# Substitutions in a nanobody against an EthD domain-containing protein

The target is an EthD domain-containing protein from Pseudomonadota.

Target sequence: MPVSLQVAYPTRDDTTFDYDYYLTTHMGLVAEHMGPHIQNTVVTKGLAGGPDTPPPFHAIATIVFADQNAMNAAMKASGPVVSDIPNFYNSAPQMLIGEVVG

Starting nanobody, numbered sequentially along the chain: EVQLVESGGGVVQPGGSLRLSCAASGFTISSSDMYWYRQAAGIERELIASIKKSGSIDYADSVKGRFTISRDNSENTMYLQMNSLRAEDTGLYYCVKLVIDNRGGETYTMRKHWGQGTLVTVSS

None of these binders has been made or tested, so all structures and binding effects are predictions.

## 1. S56R

Binder S56, in CDR2, has no steady contact with the target. With S56R, the binder is predicted to be a hit comparable to the starting design. The arginine only grazes target E32 and H33, probably too loosely for its charge to matter, while binder K112 gains contact with target P36. The starting design remains the template, meaning the best design so far.

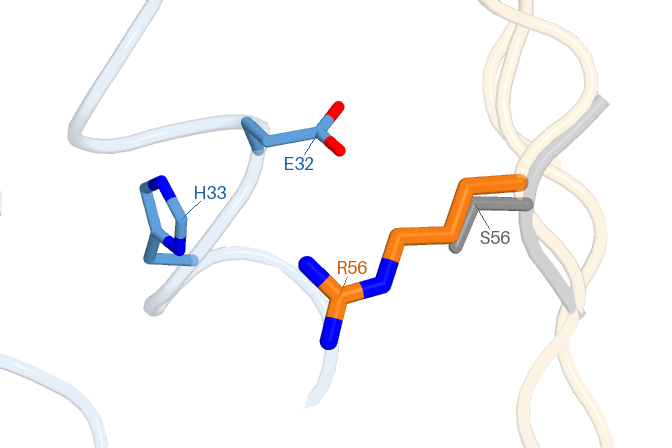
S56R near target E32 and H33, with the old side chain gray, the new one orange and target residues blue. These views use one predicted model apiece and draw its polar contacts as dashes; only those that persist from model to model count as bonds in the text.

## 2. D33L/T107Y/M110Q/K112N

Binder D33 (CDR1) grazes target A31, and T107 (CDR3) grazes target V42 and V43. Further along CDR3, M110 rests against target A31 and pairs backbones with T41, while K112 hydrogen-bonds to the backbone of target G35, P36 and I38.

With these substitutions, binding is expected to decrease sharply relative to the template, and no reliable bound structure emerges. Losing methionine's packing or lysine's reach could be responsible, but the four effects cannot be separated.

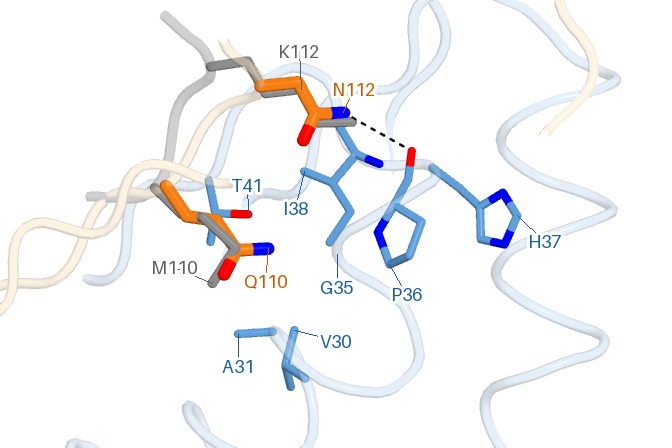
M110Q/K112N with target V30, A31, G35, P36, H37, I38 and T41.

## 3. S31R/D33S/S56R/R111Y

Binder S31 (CDR1) and S56 lack steady contacts, D33 brushes target A31, and R111 (CDR3) brushes target Q39 and N40. Given these substitutions, the variant is expected to surpass the template in binding.

Y111 now lies against target N40, and the unchanged binder S54 gains a hydrogen bond to target E32. R31 and S33 make no lasting contact, and R56 skims target E32 and H33. Tyrosine packing may help, as may removing a negative charge near E32, but neither is isolated. All four substitutions enter the template.

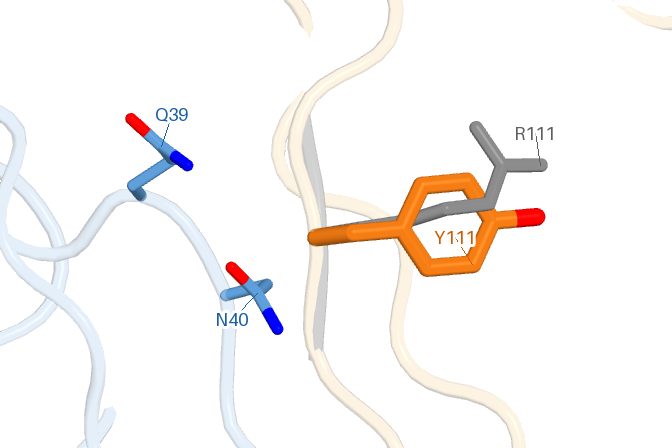
R111Y beside target Q39 and N40.

## 4. S54T/R56Q/Y108F/T109E

Binder S54 hydrogen-bonds to target E32, and R56 skims target E32 and H33. In CDR3, Y108 nestles against target L23, M27 and V43 and pairs backbones with V43, while T109 leans on target V42.

Compared with the template, this set is predicted to reduce affinity greatly, leaving the binder's placement uncertain. A charged glutamate against hydrophobic V42 is one plausible cost, though any of the four could contribute.

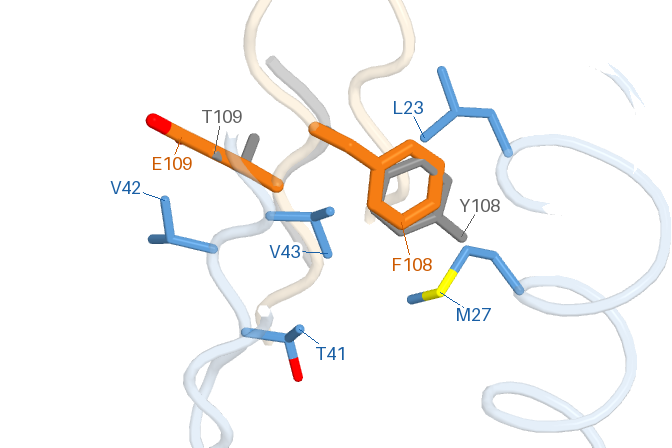
Y108F/T109E with target L23, M27, T41, V42 and V43.

## 5. E106D

Binder E106, in CDR3, lightly contacts target V43, T44, K45 and L47. With E106D, the binder is predicted to be a far weaker hit than the template, without a dependable binding mode. Aspartate keeps the charge but is one carbon shorter, so reach or backbone preference may matter here.

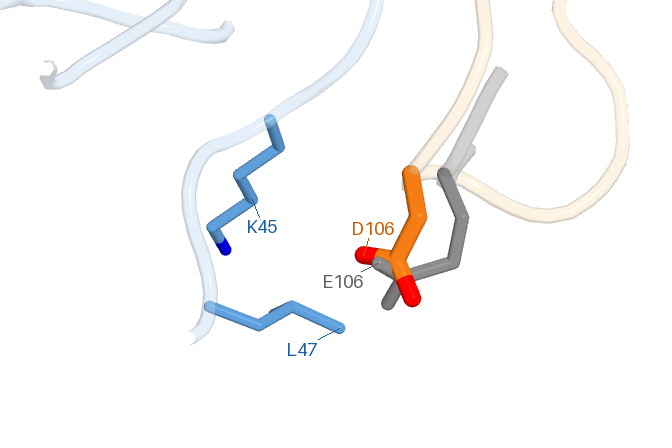
E106D near target K45 and L47.

## 6. S54R

Binder S54, in CDR2, hydrogen-bonds to E32 on a target helix. Once it becomes arginine, binding is expected to drop far below the template's, and the complex cannot be modelled with confidence. Although arginine complements glutamate's charge, it is probably too long for a spot where a small hydroxyl already reaches.

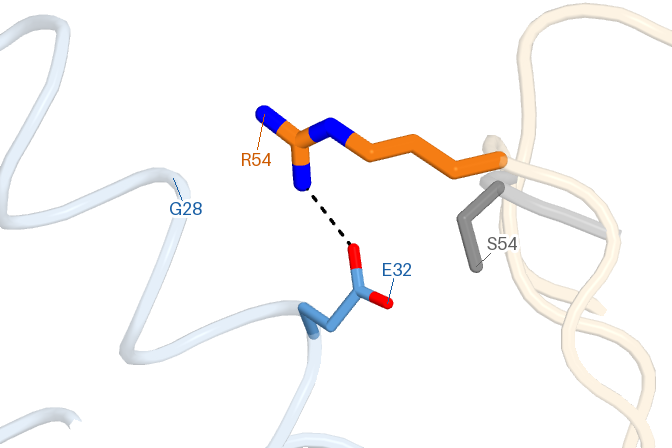
S54R near target G28 and E32.

## 7. M110T

Binder M110 sets its side chain against target A31 and its backbone alongside target T41. Given M110T, the variant is expected to fall well short of the template in binding. No credible pose results. Short, branched threonine likely cannot reach from the paired strand to the target helix.

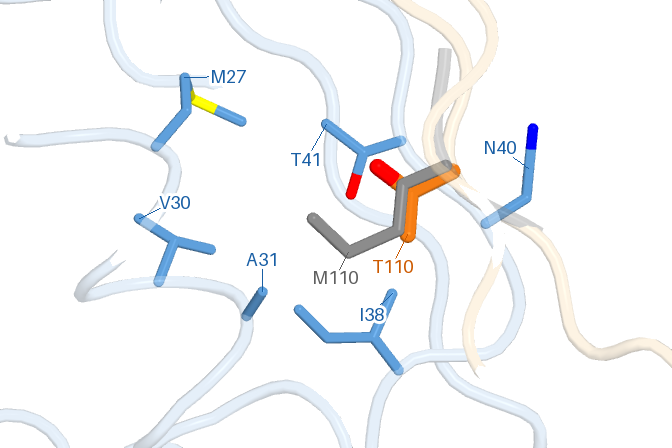
M110T among target M27, V30, A31, I38, N40 and T41.

## 8. R56S/E106Y/T107I/Y111R

Binder R56 skims target E32 and H33, E106 and T107 run loosely along the target strand around V43, and Y111 lies against target N40. Together, the substitutions are predicted to reduce affinity severely compared with the template.

The new contacts cannot be trusted. Two substitutions undo part of variant 3 and two add bulk beside the strand, and either pair might explain the loss.

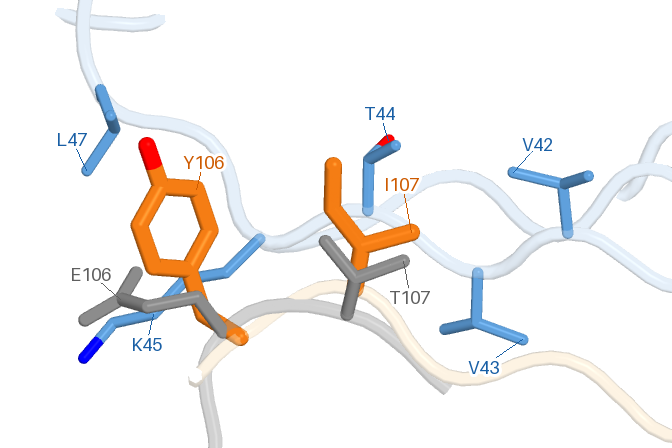
E106Y/T107I along target V42, V43, T44, K45 and L47.

## 9. Y108M

Binder Y108 covers the hydrophobic patch formed by target L23, M27 and V43. With Y108M, the binder is modelled as a much weaker hit than the template and finds no convincing placement. Methionine is hydrophobic too, but its flexible chain probably cannot replace a broad, rigid ring.

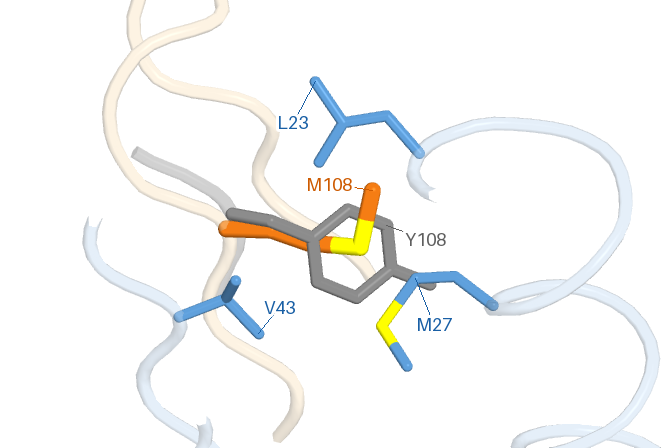
Y108M with target L23, M27 and V43.

## 10. E106Y

Binder E106 sits loosely by the end of the target strand, near K45. With E106Y alone, binding is expected to decrease steeply relative to the template, and the bound geometry is unresolved. This substitution could therefore account for variant 8. Taken with E106D, it suggests that the position needs both glutamate's length and its charge, perhaps to approach target K45.

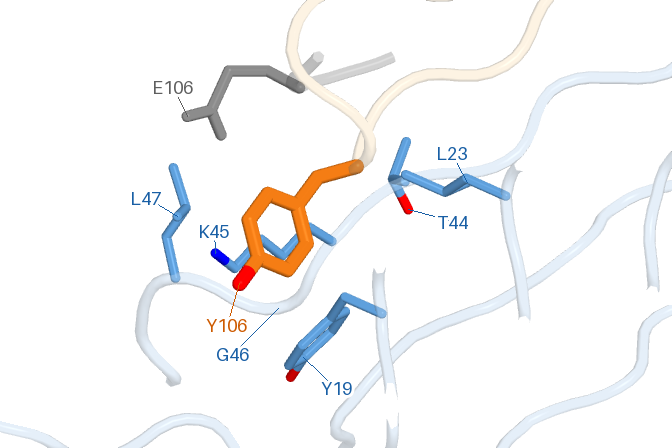
E106Y laid onto the template's pose, with target Y19, L23, T44, K45, G46 and L47.

## 11. Y108I

The ring of binder Y108 bridges the target's helix (L23, M27) and strand (V43). Given Y108I, the variant is expected to fall far short of the template in binding, with no trustworthy complex. As with methionine, hydrophobicity alone seems insufficient, which points to tyrosine's shape or possibly its hydroxyl.

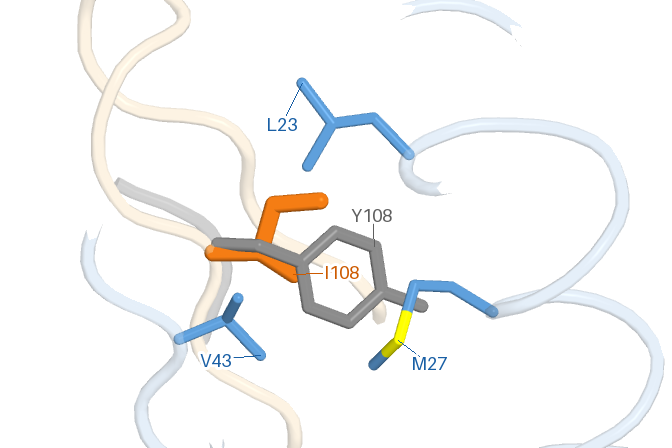
Y108I with target L23, M27 and V43.

## 12. M110L

Binder M110 reaches target A31 with an unbranched side chain. M110L, compared with the template, is predicted to reduce affinity drastically, and its pose is uncertain. Leucine is similar in size and hydrophobicity, so its branching probably fits this space poorly.

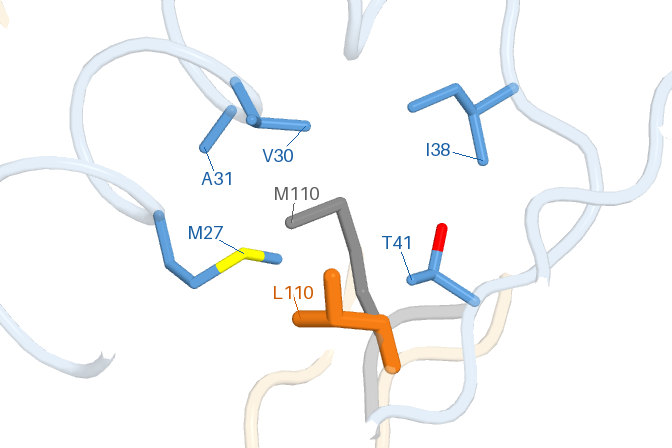
M110L laid onto the template's pose, with target M27, V30, A31, I38 and T41.

## 13. S32A

Binder S32, in CDR1, makes no persistent target contact. With S32A, the binder is predicted to be a stronger hit than the template. Alanine makes no such contact either, so the contacts do not explain the gain, although an effect on loop shape is possible. S32A joins the template.

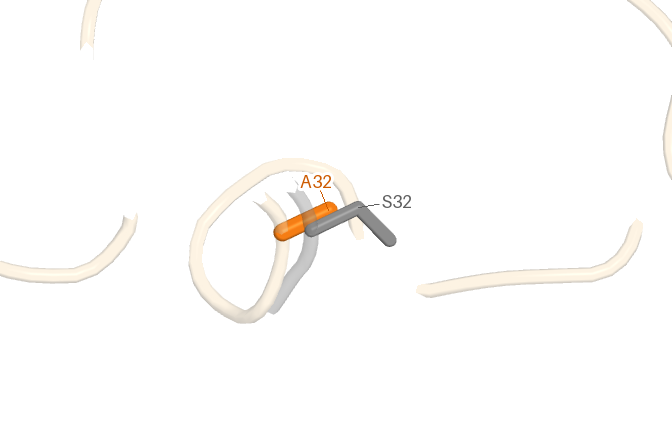
S32A, with no target residue close enough to draw.

## 14. M110Q

In the updated template, binder M110 presses against target A31 and T41 and keeps its backbone hydrogen bonding to T41. Once glutamine replaces it, binding is expected to decrease greatly, with no well-defined complex. Glutamine is unbranched, but its polar amide likely suits this nonpolar contact badly. Alongside threonine and leucine, it suggests that length, flexibility and hydrophobicity are needed together.

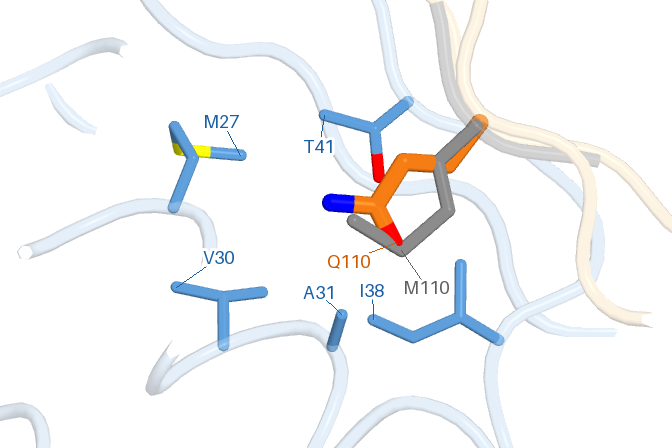
M110Q among target M27, V30, A31, I38 and T41.

## 15. G105V

Binder G105, in CDR3, just brushes target L23. Given G105V, the variant is expected to bind far less well than the template, and it cannot be placed reliably. Valine may crowd the target helix or disfavor a backbone turn that glycine allows.

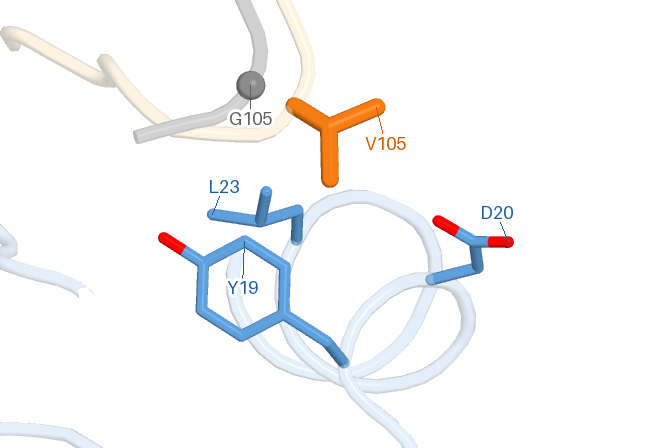
G105V near target Y19, D20 and L23.

## 16. R56W

In the current template, binder R56 hydrogen-bonds to target H33. R56W is predicted to reduce affinity heavily, leaving no clear binding mode. Since serine and arginine perform alike in variant 1, tryptophan's rigid bulk may matter more than the lost hydrogen bond.

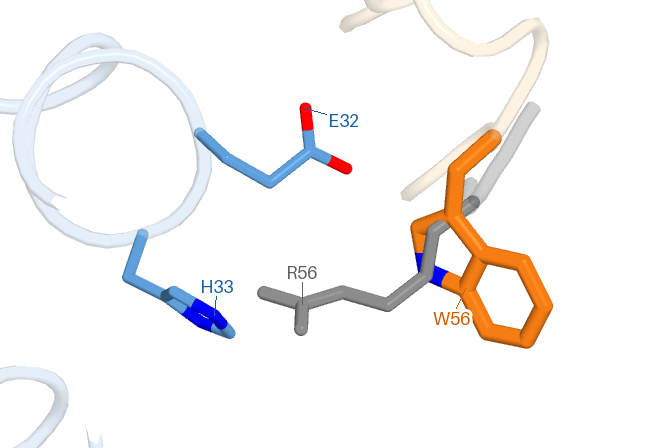
R56W near target E32 and H33.

## 17. K52T

Binder K52, in CDR2, lies against target E32. With K52T, the binder is predicted to be a far stronger hit than the template.

Threonine keeps that packing and adds a hydrogen bond to E32, while binder S50 gains contact with target P36. The shorter side chain probably lets CDR2 settle closer, with a well-placed hydroxyl worth more than lysine's opposite charge. K52T is carried forward.

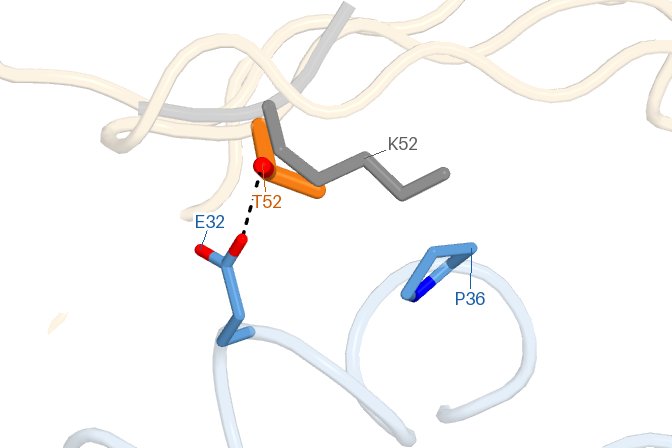
K52T with target E32 and P36.

## The best design and what the target wants

The best design is variant 17, which carries S31R/S32A/D33S/K52T/S56R/R111Y. It is predicted to bind far better than the starting nanobody, and its interface is modelled with confidence.

Final sequence: EVQLVESGGGVVQPGGSLRLSCAASGFTISRASMYWYRQAAGIERELIASITKSGRIDYADSVKGRFTISRDNSENTMYLQMNSLRAEDTGLYYCVKLVIDNRGGETYTMYKHWGQGTLVTVSS

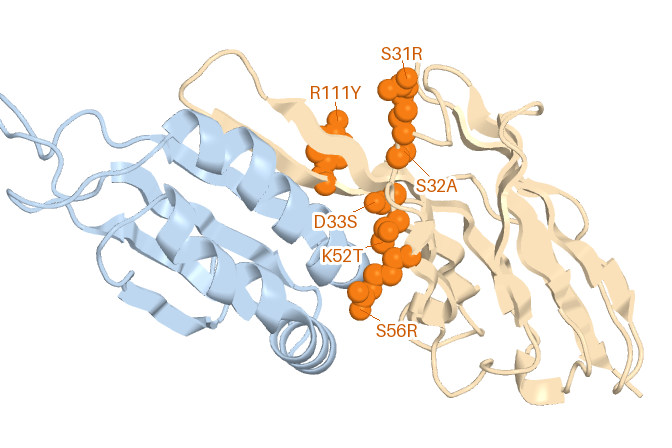
The final complex, with the target pale blue, the binder pale orange and side chains that differ from the start as orange spheres.

The predictions favor a CDR3 that runs along the target strand, with binder E106, Y108 and M110 pairing backbones with target K45, V43 and T41, respectively. Side chains still matter there: glutamate is preferred at 106, tyrosine at 108 over target L23, M27 and V43, and methionine at 110 against target A31. Glycine is favored at 105, where the backbone hydrogen-bonds to target Y19. Binder T109 meets target V42 and binder K112 bonds to the target backbone at G35, P36 and I38, though neither is varied alone.

Facing target E32, the predictions favor small hydroxyl side chains at binder positions 52 and 54. Binder Y35, Y37, L47 and S50 gather around target P36, and binder L98 adds contact with target A31. Away from these contacts, alanine is preferred to serine at binder position 32.

They disfavor bulk at binder positions 54 and 105, tryptophan at 56, and long cationic side chains at 52 and 54 despite the nearby negative charge. Even conservative substitutions along the paired strand, such as E106D and M110L, are predicted to be costly.